User: This site on an Actinomycetes ribonuclease mixes exposed loop backbone with acidic, basic and aromatic side chains. How can an antibody Fv cover it while giving the polar groups partners to replace water?

The target is: MQTRQRPRRLWAKRLGVTASVFVSALGISALTTPANASTYDSCTVSGCSAARSANSIWQSDGYPGTRGWYDWPDGQCNFAGGTYYNNDGQLPAGDSFQEYDVYPRACGAHRDAYRIVVDLDTGEVWYSPDHYSDFYHL

The starting Fv is: VH: EVQLQQSGPELVKPGASVKMSCKASGYDISKYAIHWVKQKPGQGLEWIGFIKASYDDSKYNEKFKGKATLTSDKSSSTAYMELSSLTSKDSAVYYCARLERKTQAFHYWGQGTTLTVSS VL: DVLMTQTPLSLPVSLGDQASISCRSSQSVVDNDDDNMLEWYLQKPGQSPKLLIYKASNRASGVPDRFSGSGSGTDFTLKISRVEAEDLGVYYCFQGLQQPLTFGGGTKLEIK

The predicted pose of the binder on its target:
């Protein structure tokens, strides 16, 4: 499997870099304002840990593109939803995306609103706890 | 209250370019895309694409690549569409529109800008 | 591209009649969460389109209950139970799932 990876955009705090912050001892130069109120550059809300765990498993499964139920640990299933179309541009408009459920359940059970969305062009992964209203960079 | 106010009608010659505007008020333009739609008389509505001011991020219907260029200016809360190499086929009313996130539908529309390309 | 086919192209009615407009998509417009991403818009002469129905069957705020939408997958219908003069104009269906986003060709609702 050959993947072209772009440099990841990191929205995480630049503490390491501005720890070379020899320049500004006062700390915050400005609060990092999200570029979009519904798209956040880090994930510290409830559910982020579960989203990261789900992403690890989906990644080990090869990020399957076919919509449907897939085997999950402990006899459960989880759902790969296929293409996320990004029709209001909350994520980078030129990229291609696939979406996956976060929380496993019995195969064929009703799906909840929690998703990860994988950017196929960059490898960046986003968590949405609310059916694509908000996105958090993992 | 969300409002989209479009620039006035344009009468232009073939081969020229035109740039029309869509001024947004009542919300932060960087949080929502502005979509553009063409309506040629008798031919219905065509989606052109969208622009999102936060990243100057745009997406185009393939049919309009090379014809339309979408830009925005966050400081003036204005989205723009430039149409190049105009022909009579570009004569139409052009709308800007914005989605409402709860419905995921175009609840907000500008009043339209009429473009007439006349030789 | 998802082709949206509306029928009829013209629908002459008398005031008070029932009206029914069909919209068919060349592909499913069901999203990853089983929502039908199908909308209906009314455009009166000289005006912008106005949202009537979203997600196939939900009336937008302020839309009278004589308008109803139904259908799923690829087959959708807009019904008007008693046509009033203010309902005259061109009706468009629209799919909001796959880019390019696409409209139907329109149905003109007009007086006989």
């Amino acid at each position: 499997m050959q993947t072209r990876q772009r440099p990841r955009r990191l929205w995480a705090k630049r503490l390491g870099v501005t720890a070379s912050v020899f320049v500004s001892a006062l700390g915050i130069s400005a609060l990092t304002t999200p570029a979009n109120a519904s798209t956040y550059d880090s994930c510290t809300v409830s559910g982020c840990s579960a989203a990261r765990s789900a992403n690890s498993i989906w990644q080990s499964d090869g990020y399957p593109g076919t919509r449907g139920w897939y085997d999950w640990p402990d006899g459960q299933c989880n759902f790969a939803g296929g293409t996320y179309y990004n029709n209001d541009g909350q994520l980078p408009a030129g990229d291609s995306f696939q979406e996956y459920d976060v929380y496993p359940r019995a195969c064929g059970a009703h799906r909840d609103a929690y998703r990860i969305v994988v950017d196929l062009d960059t490898g960046e992964v986003w968590y949405s706890p609310d059916h694509y209203s908000d996105f958090y960079h993992l | 209250e969300v409002q989209l106010q479009q620039s006035g009608p344009e009468l232009v010659k073939p081969g020229a370019s035109v740039k029309m505007s869509c001024k947004a008020s009542g919300y932060d333009i960087s949080k929502y895309a502005i979509h553009w739609v063409k309506q040629k008389p008798g031919q219905g509505l065509e989606w052109i694409g969208f622009i999102k001011a936060s990243y100057d991020d745009s997406k185009y219907n393939e049919k309009f690549k090379g014809k339309a260029t979408l830009t925005s200016d966050k400081s003036s809360s204005t989205a723009y569409m430039e149409l190049s190499s105009l022909t009579s086929k570009d004569s139409a009313v052009y709308y800007c529109a914005r989605l409402e996130r709860k419905t995921q539908a175009f609840h907000y529309w500008g009043q339209g800008t009429t473009l007439t390309v006349s030789s | 591209d998802v082709l949206m086919t509306q029928t009829p192209l013209s629908l002459p009615v008398s005031l008070g009649d029932q009206a029914s407009i069909s919209c068919r998509s060349s592909q499913s417009v069901v999203d990853n969460d089983d929502d039908n991403m199908l909308e209906w818009y009314l455009q009166k002469p000289g005006q912008s389109p106005k949202l009537l129905i979203y997600k196939a069957s939900n009336r937008a705020s302020g839309v009278p209950d004589r308008f109803s939408g139904s259908g799923s997958g690829t087959d959708f219908t807009l019904k008007i139970s008693r046509v009033e003069a203010e309902d005259l104009g061109v009706y468009y269906c629209f799919q909001g799932l796959q880019q390019p986003l696409t409209f139907g060709g329109g149905t003109k609702l007009e007086i006989k």

Reply: We can follow that change by change, though all structures and binding effects here are computed, not measured. H: and L: mark the antibody's heavy and light chains, and target residues have no prefix. Numbering is sequential along each chain. Each variant is compared with the template, the best design so far.

User: What does asparagine in place of H:Phe50 do?

Reply: The modelled interaction gets much weaker. The phenyl ring rests against Asn87, Gly89 and Ala93, whereas the variant has no reliable placement on the target. A small polar amide probably cannot replace that broad nonpolar face.

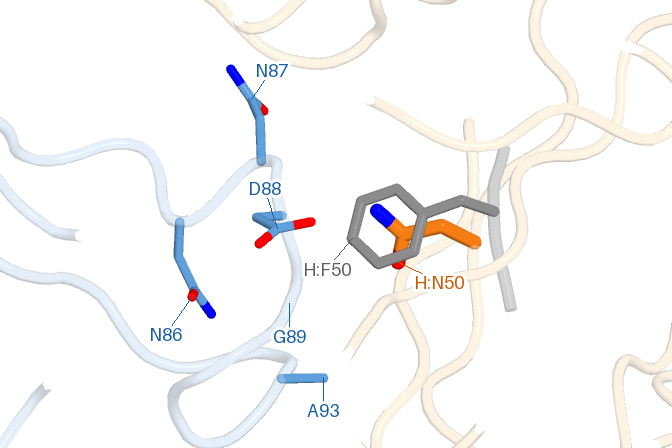
Asparagine in place of H:Phe50 near Asn87, Gly89 and Ala93, with the old side chain gray, the new one orange and target residues blue. Throughout, dashed lines are the polar contacts of just the one model drawn; the text counts only contacts that most of the models share.

User: And tyrosine in place of H:Ala33, with glutamine in place of L:Asn32?

Reply: This is a far poorer predicted binder. H:Ala33 sits against Asp88, while L:Asn32 hydrogen-bonds to Arg67, Glu99, Arg111 and the Thr83 backbone. Either larger residue might crowd its site, but the variant's position is too uncertain to tell.

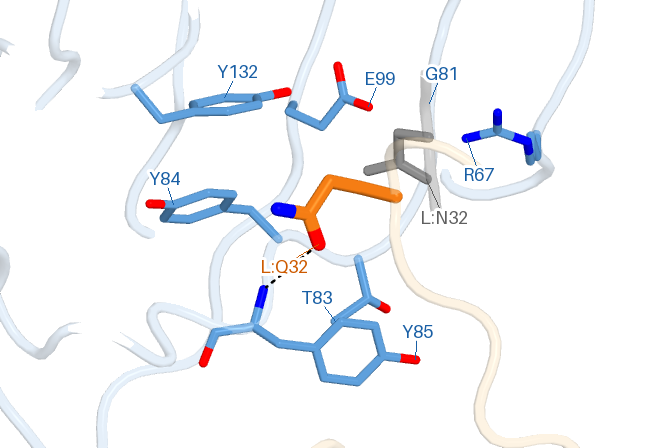
Glutamine in place of L:Asn32, near Arg67, Thr83 and Glu99.

User: What about serine in place of H:Arg101 and histidine in place of L:Asn32?

Reply: The pair is predicted to be very harmful, and no dependable complex emerges. Serine cannot reproduce the arginine's salt bridge to Asp88, and a histidine ring may fit the asparagine's polar network badly. Either could be responsible.

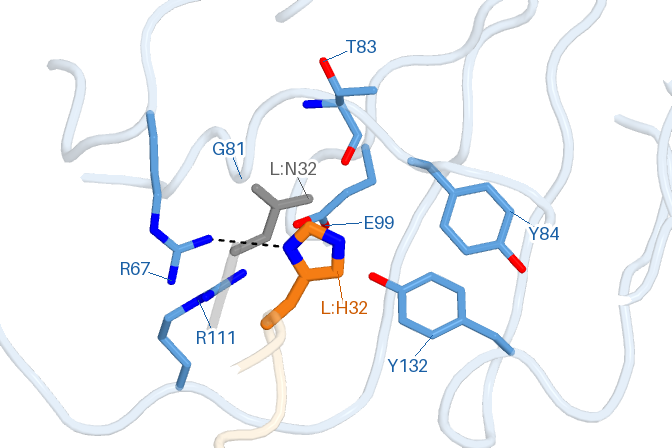
Histidine in place of L:Asn32, near Arg67, Glu99 and Arg111.

User: Suppose we put leucine in place of H:Ala33, tyrosine in place of H:Asp57 and aspartate in place of L:Asn32?

Reply: Together they are predicted to be strongly deleterious. They add bulk beside Asp88, remove the carboxylate that bonds to the Ala93 backbone, and put an acid near Glu99. With the binding arrangement unresolved, these are only possible causes.

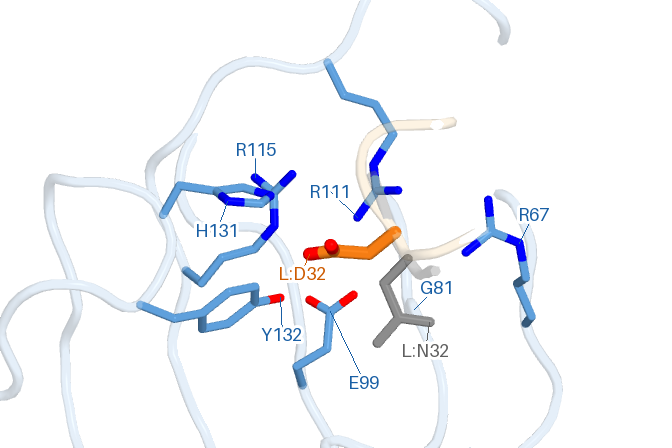
Aspartate in place of L:Asn32, laid onto the template's pose near Arg67, Glu99 and Arg115.

User: How about glutamate in place of H:Ser54, with tyrosine in place of H:Asp57?

Reply: That is predicted to be neutral, so the starting design remains the template. Neither residue at H:54 makes a lasting contact. H:Tyr57 gives up the aspartate's hydrogen bond to Ala93 but lies against Gln2, Gly89 and Ala93, perhaps an even trade.

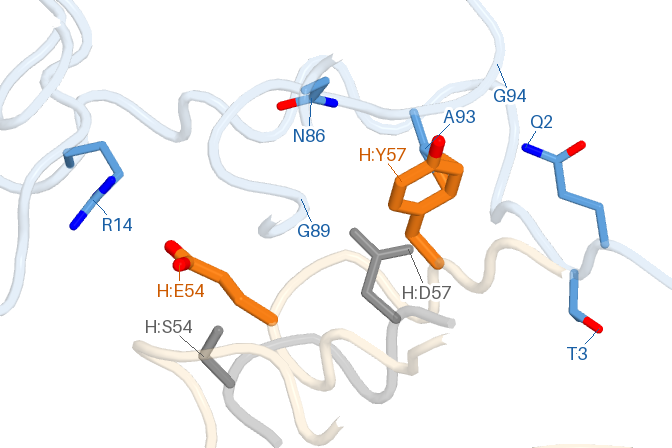
Tyrosine in place of H:Asp57 and glutamate in place of H:Ser54, with Gln2, Gly89 and Ala93.

User: What follows from threonine in place of H:Ser54 and tyrosine in place of L:Asp33?

Reply: The modelled interaction gets stronger, and both changes enter the template. L:Tyr33 loses the salt bridge to Arg115, but spreads over Ala113, Arg115, His131 and Tyr132 and hydrogen-bonds to the backbones of Ala113 and His131. H:Thr54 has no persistent contact. The ring's coverage may contribute, but this variant cannot separate the changes.

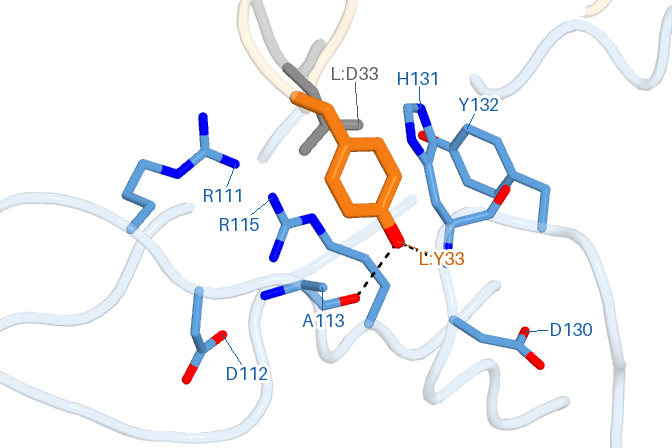
Tyrosine in place of L:Asp33, among Ala113, Arg115, His131 and Tyr132.

User: And aspartate in place of L:Asn32, alone?

Reply: It makes a poorer predicted binder. The asparagine hydrogen-bonds to Arg67, Glu99 and Arg111. Aspartate instead pairs with Arg115 and bonds to His131 and Tyr132, but its charge lies close to Glu99. A neutral amide, able to both donate and accept hydrogen bonds, seems better suited to these mixed charges.

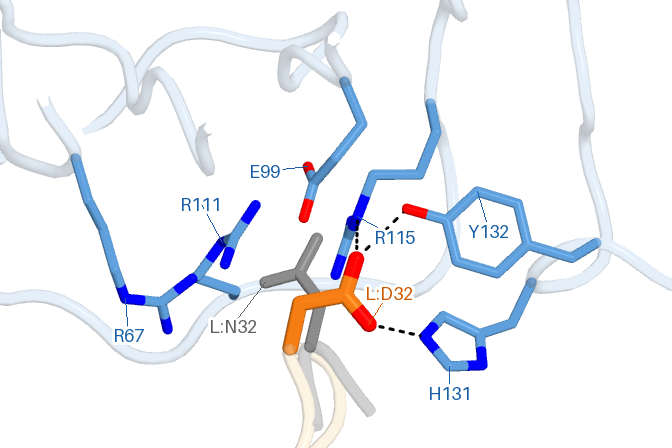
Aspartate in place of L:Asn32 near Glu99 and Arg115, with the old binder laid onto the new pose.

User: What about serine in place of H:Asp28, glycine in place of H:Lys52 and proline in place of H:Ala53?

Reply: The combination is predicted to be beneficial and becomes the template. H:Ser28 hydrogen-bonds to Asn36, where the aspartate had no regular partner. Glycine gives up the lysine's bond to the Gly89 backbone, while H:Pro53, unlike the alanine, settles against Gly89 and Gln90. H:Thr54 now reaches Thr39 and the Gln90 backbone. Removing the lysine may let the loop sit closer, though no single change can be credited.

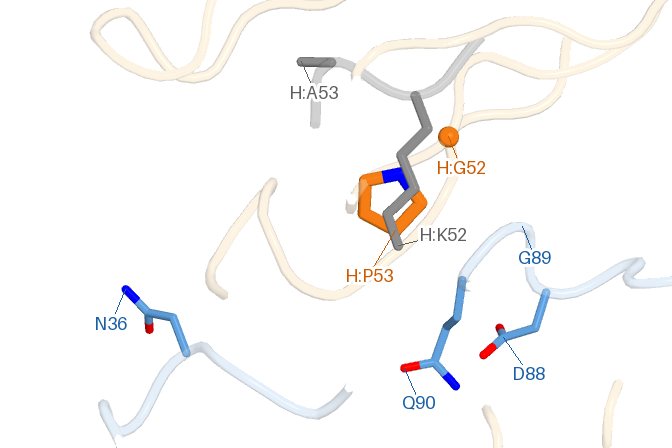
Glycine in place of H:Lys52 and proline in place of H:Ala53, beside Gly89 and Gln90.

User: What does threonine in place of L:Val30 do?

Reply: It is predicted to be harmless, with no gain, and the template stays. The two side chains are similar in shape, and neither keeps in touch with the target.

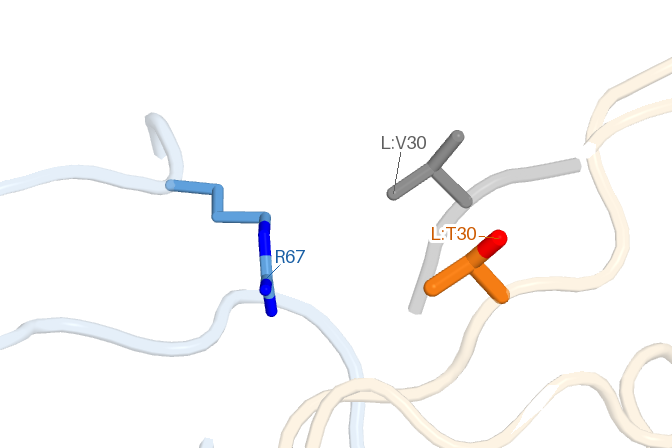
Threonine in place of L:Val30, shown with Arg67.

User: Then aspartate in place of H:Gly52, phenylalanine in place of H:Tyr55 and threonine in place of L:Leu97?

Reply: The modelled interaction gets far weaker. H:Phe55 still covers Leu91 and Pro92. H:Asp52 now meets Gly89, while H:Pro53 loses Gly89 and Gln90. L:Thr97 only grazes Tyr85 and Asn87, where leucine provided packing and a backbone hydrogen bond. Either disturbance could explain the loss.

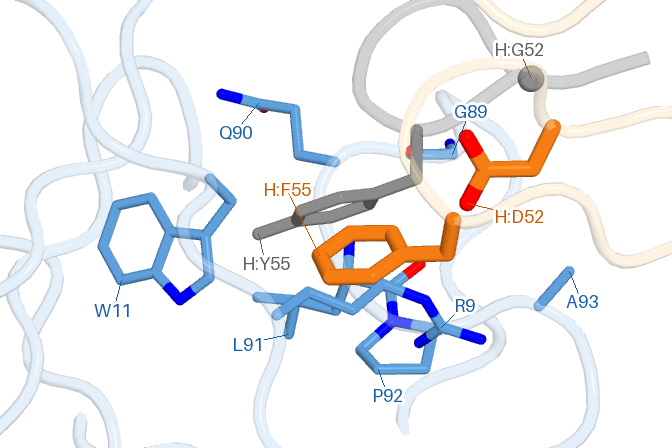
Phenylalanine in place of H:Tyr55 and aspartate in place of H:Gly52, near Gly89, Leu91 and Pro92.

User: And glutamate in place of H:Ala33, with tyrosine in place of H:Phe50?

Reply: A much poorer predicted binder results, with no trustworthy pose. The alanine just brushes Asp88 and Gly89, and the phenylalanine lies on Gly89 and Ala93. Glutamate could crowd or repel Asp88, and the added hydroxyl might lack room, but neither is examined alone.

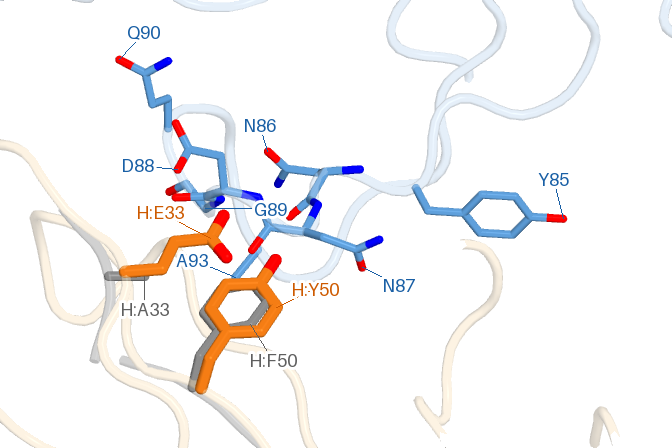
Tyrosine in place of H:Phe50 and glutamate in place of H:Ala33, laid onto the template's pose near Asp88, Gly89 and Ala93.

User: What happens with aspartate back in place of L:Tyr33?

Reply: This is predicted to be helpful, and it is carried forward. In this template the tyrosine merely leans on Ala113 and His131. Aspartate forms salt bridges with Arg111 and Arg115 and a hydrogen bond to His131, apparently outweighing its nearness to Glu99. So the earlier gain may have owed something to H:Thr54, or the preference here may have shifted with the heavy-chain changes.

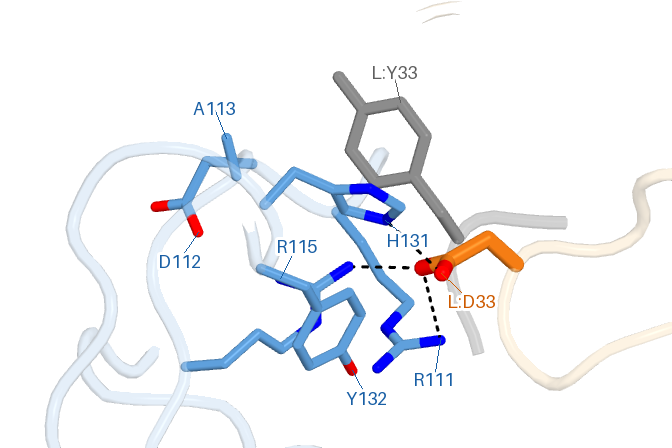
Aspartate in place of L:Tyr33, among Arg111, Arg115 and His131.

User: What of asparagine in place of H:Gly52, tyrosine in place of L:Asp33 and leucine in place of L:Gln98?

Reply: The set is predicted to be highly deleterious. L:Tyr33 trades the salt bridges for packing on Asp112, Ala113 and His131, reversing the preceding improvement. H:Asn52 bonds to the backbones of Gly89 and Leu91, but H:Pro53 loses Gln90 and H:Thr54 loses Thr39, suggesting a displaced loop. L:Leu98 touches Tyr85, as glutamine does.

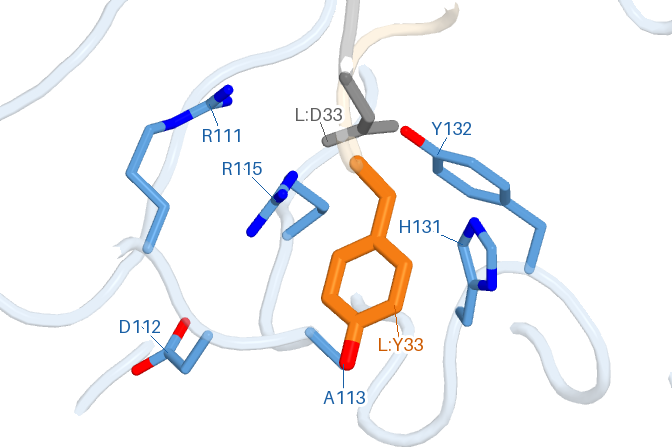
Tyrosine in place of L:Asp33, near Asp112, Ala113 and His131.

User: And glutamine in place of H:Ser28?

Reply: The modelled interaction is about the same, so serine stays. Glutamine loses the serine's touch on Asn36, which suggests that this contact matters little.

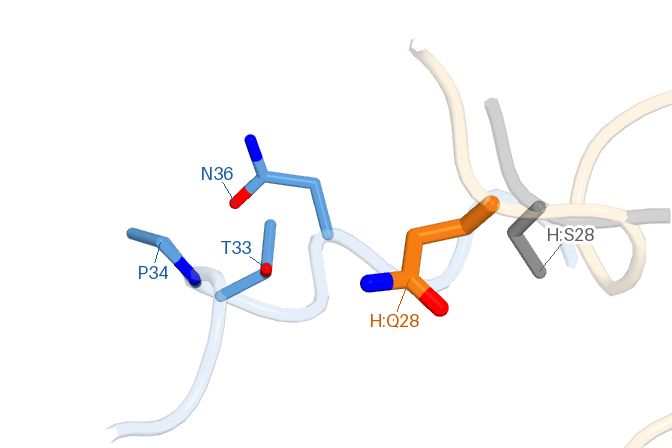
Glutamine in place of H:Ser28, near Pro34 and Asn36.

User: How about threonine in place of H:Ser30 and serine in place of H:Leu99?

Reply: The modelled interaction gets weaker. H:Ser30 skims Asn36, and threonine makes no consistent contact. H:Leu99 lightly touches Asn87 and Asp88, and serine only Asp88. Nearby, H:Arg101 loses its salt bridge to Asp88. The leucine may help position that arginine, although its change is not isolated.

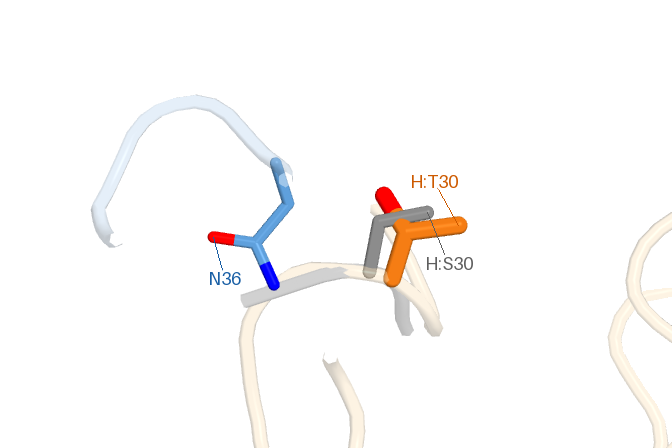
Threonine in place of H:Ser30, near Asn36.

User: Which design comes out best overall?

Reply: It is the template with H:Ser28, H:Gly52, H:Pro53 and H:Thr54, and the original light chain. It is a far better predicted binder than the start, with a confidently modelled interface.

Its sequence is: VH: EVQLQQSGPELVKPGASVKMSCKASGYSISKYAIHWVKQKPGQGLEWIGFIGPTYDDSKYNEKFKGKATLTSDKSSSTAYMELSSLTSKDSAVYYCARLERKTQAFHYWGQGTTLTVSS VL: DVLMTQTPLSLPVSLGDQASISCRSSQSVVDNDDDNMLEWYLQKPGQSPKLLIYKASNRASGVPDRFSGSGSGTDFTLKISRVEAEDLGVYYCFQGLQQPLTFGGGTKLEIK

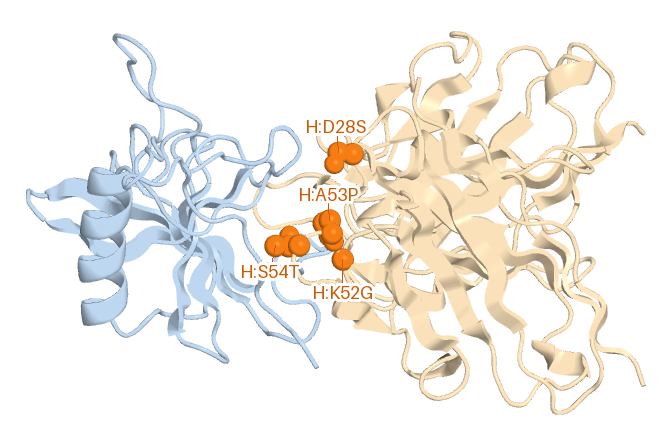
The whole final complex, with the target pale blue, the binder pale orange and side chains that differ from the start as orange spheres.

User: So what does this target want from a binder?

Reply: The predictions favor a close fit around the loop from Tyr85 to Ala93. That means a nonpolar ring at H:50 over Gly89 and Ala93, and a positive H:Arg101 for Asp88, perhaps supported by H:Leu99. Compact H:Gly52, H:Pro53 and H:Thr54 work as a group near Gln90 and Thr39, with aromatic H:Tyr55 on Leu91 and Pro92. L:Leu97 packs against Tyr85, and hydrogen bonds from that light-chain loop hold Asn87.

At the charged patch, the predictions favor neutral L:Asn32 beside Glu99, followed by acids: L:Asp33 for Arg111 and Arg115, and L:Asp34 for Arg67. H:28, H:57 and L:30 appear to tolerate the substitutions tried.

They argue against a small polar residue at H:50 or an acid at L:32. Enlarging H:Ala33 or H:Gly52, or shrinking H:Leu99, H:Arg101 or L:Leu97, also looks risky, though those changes appear only in combinations.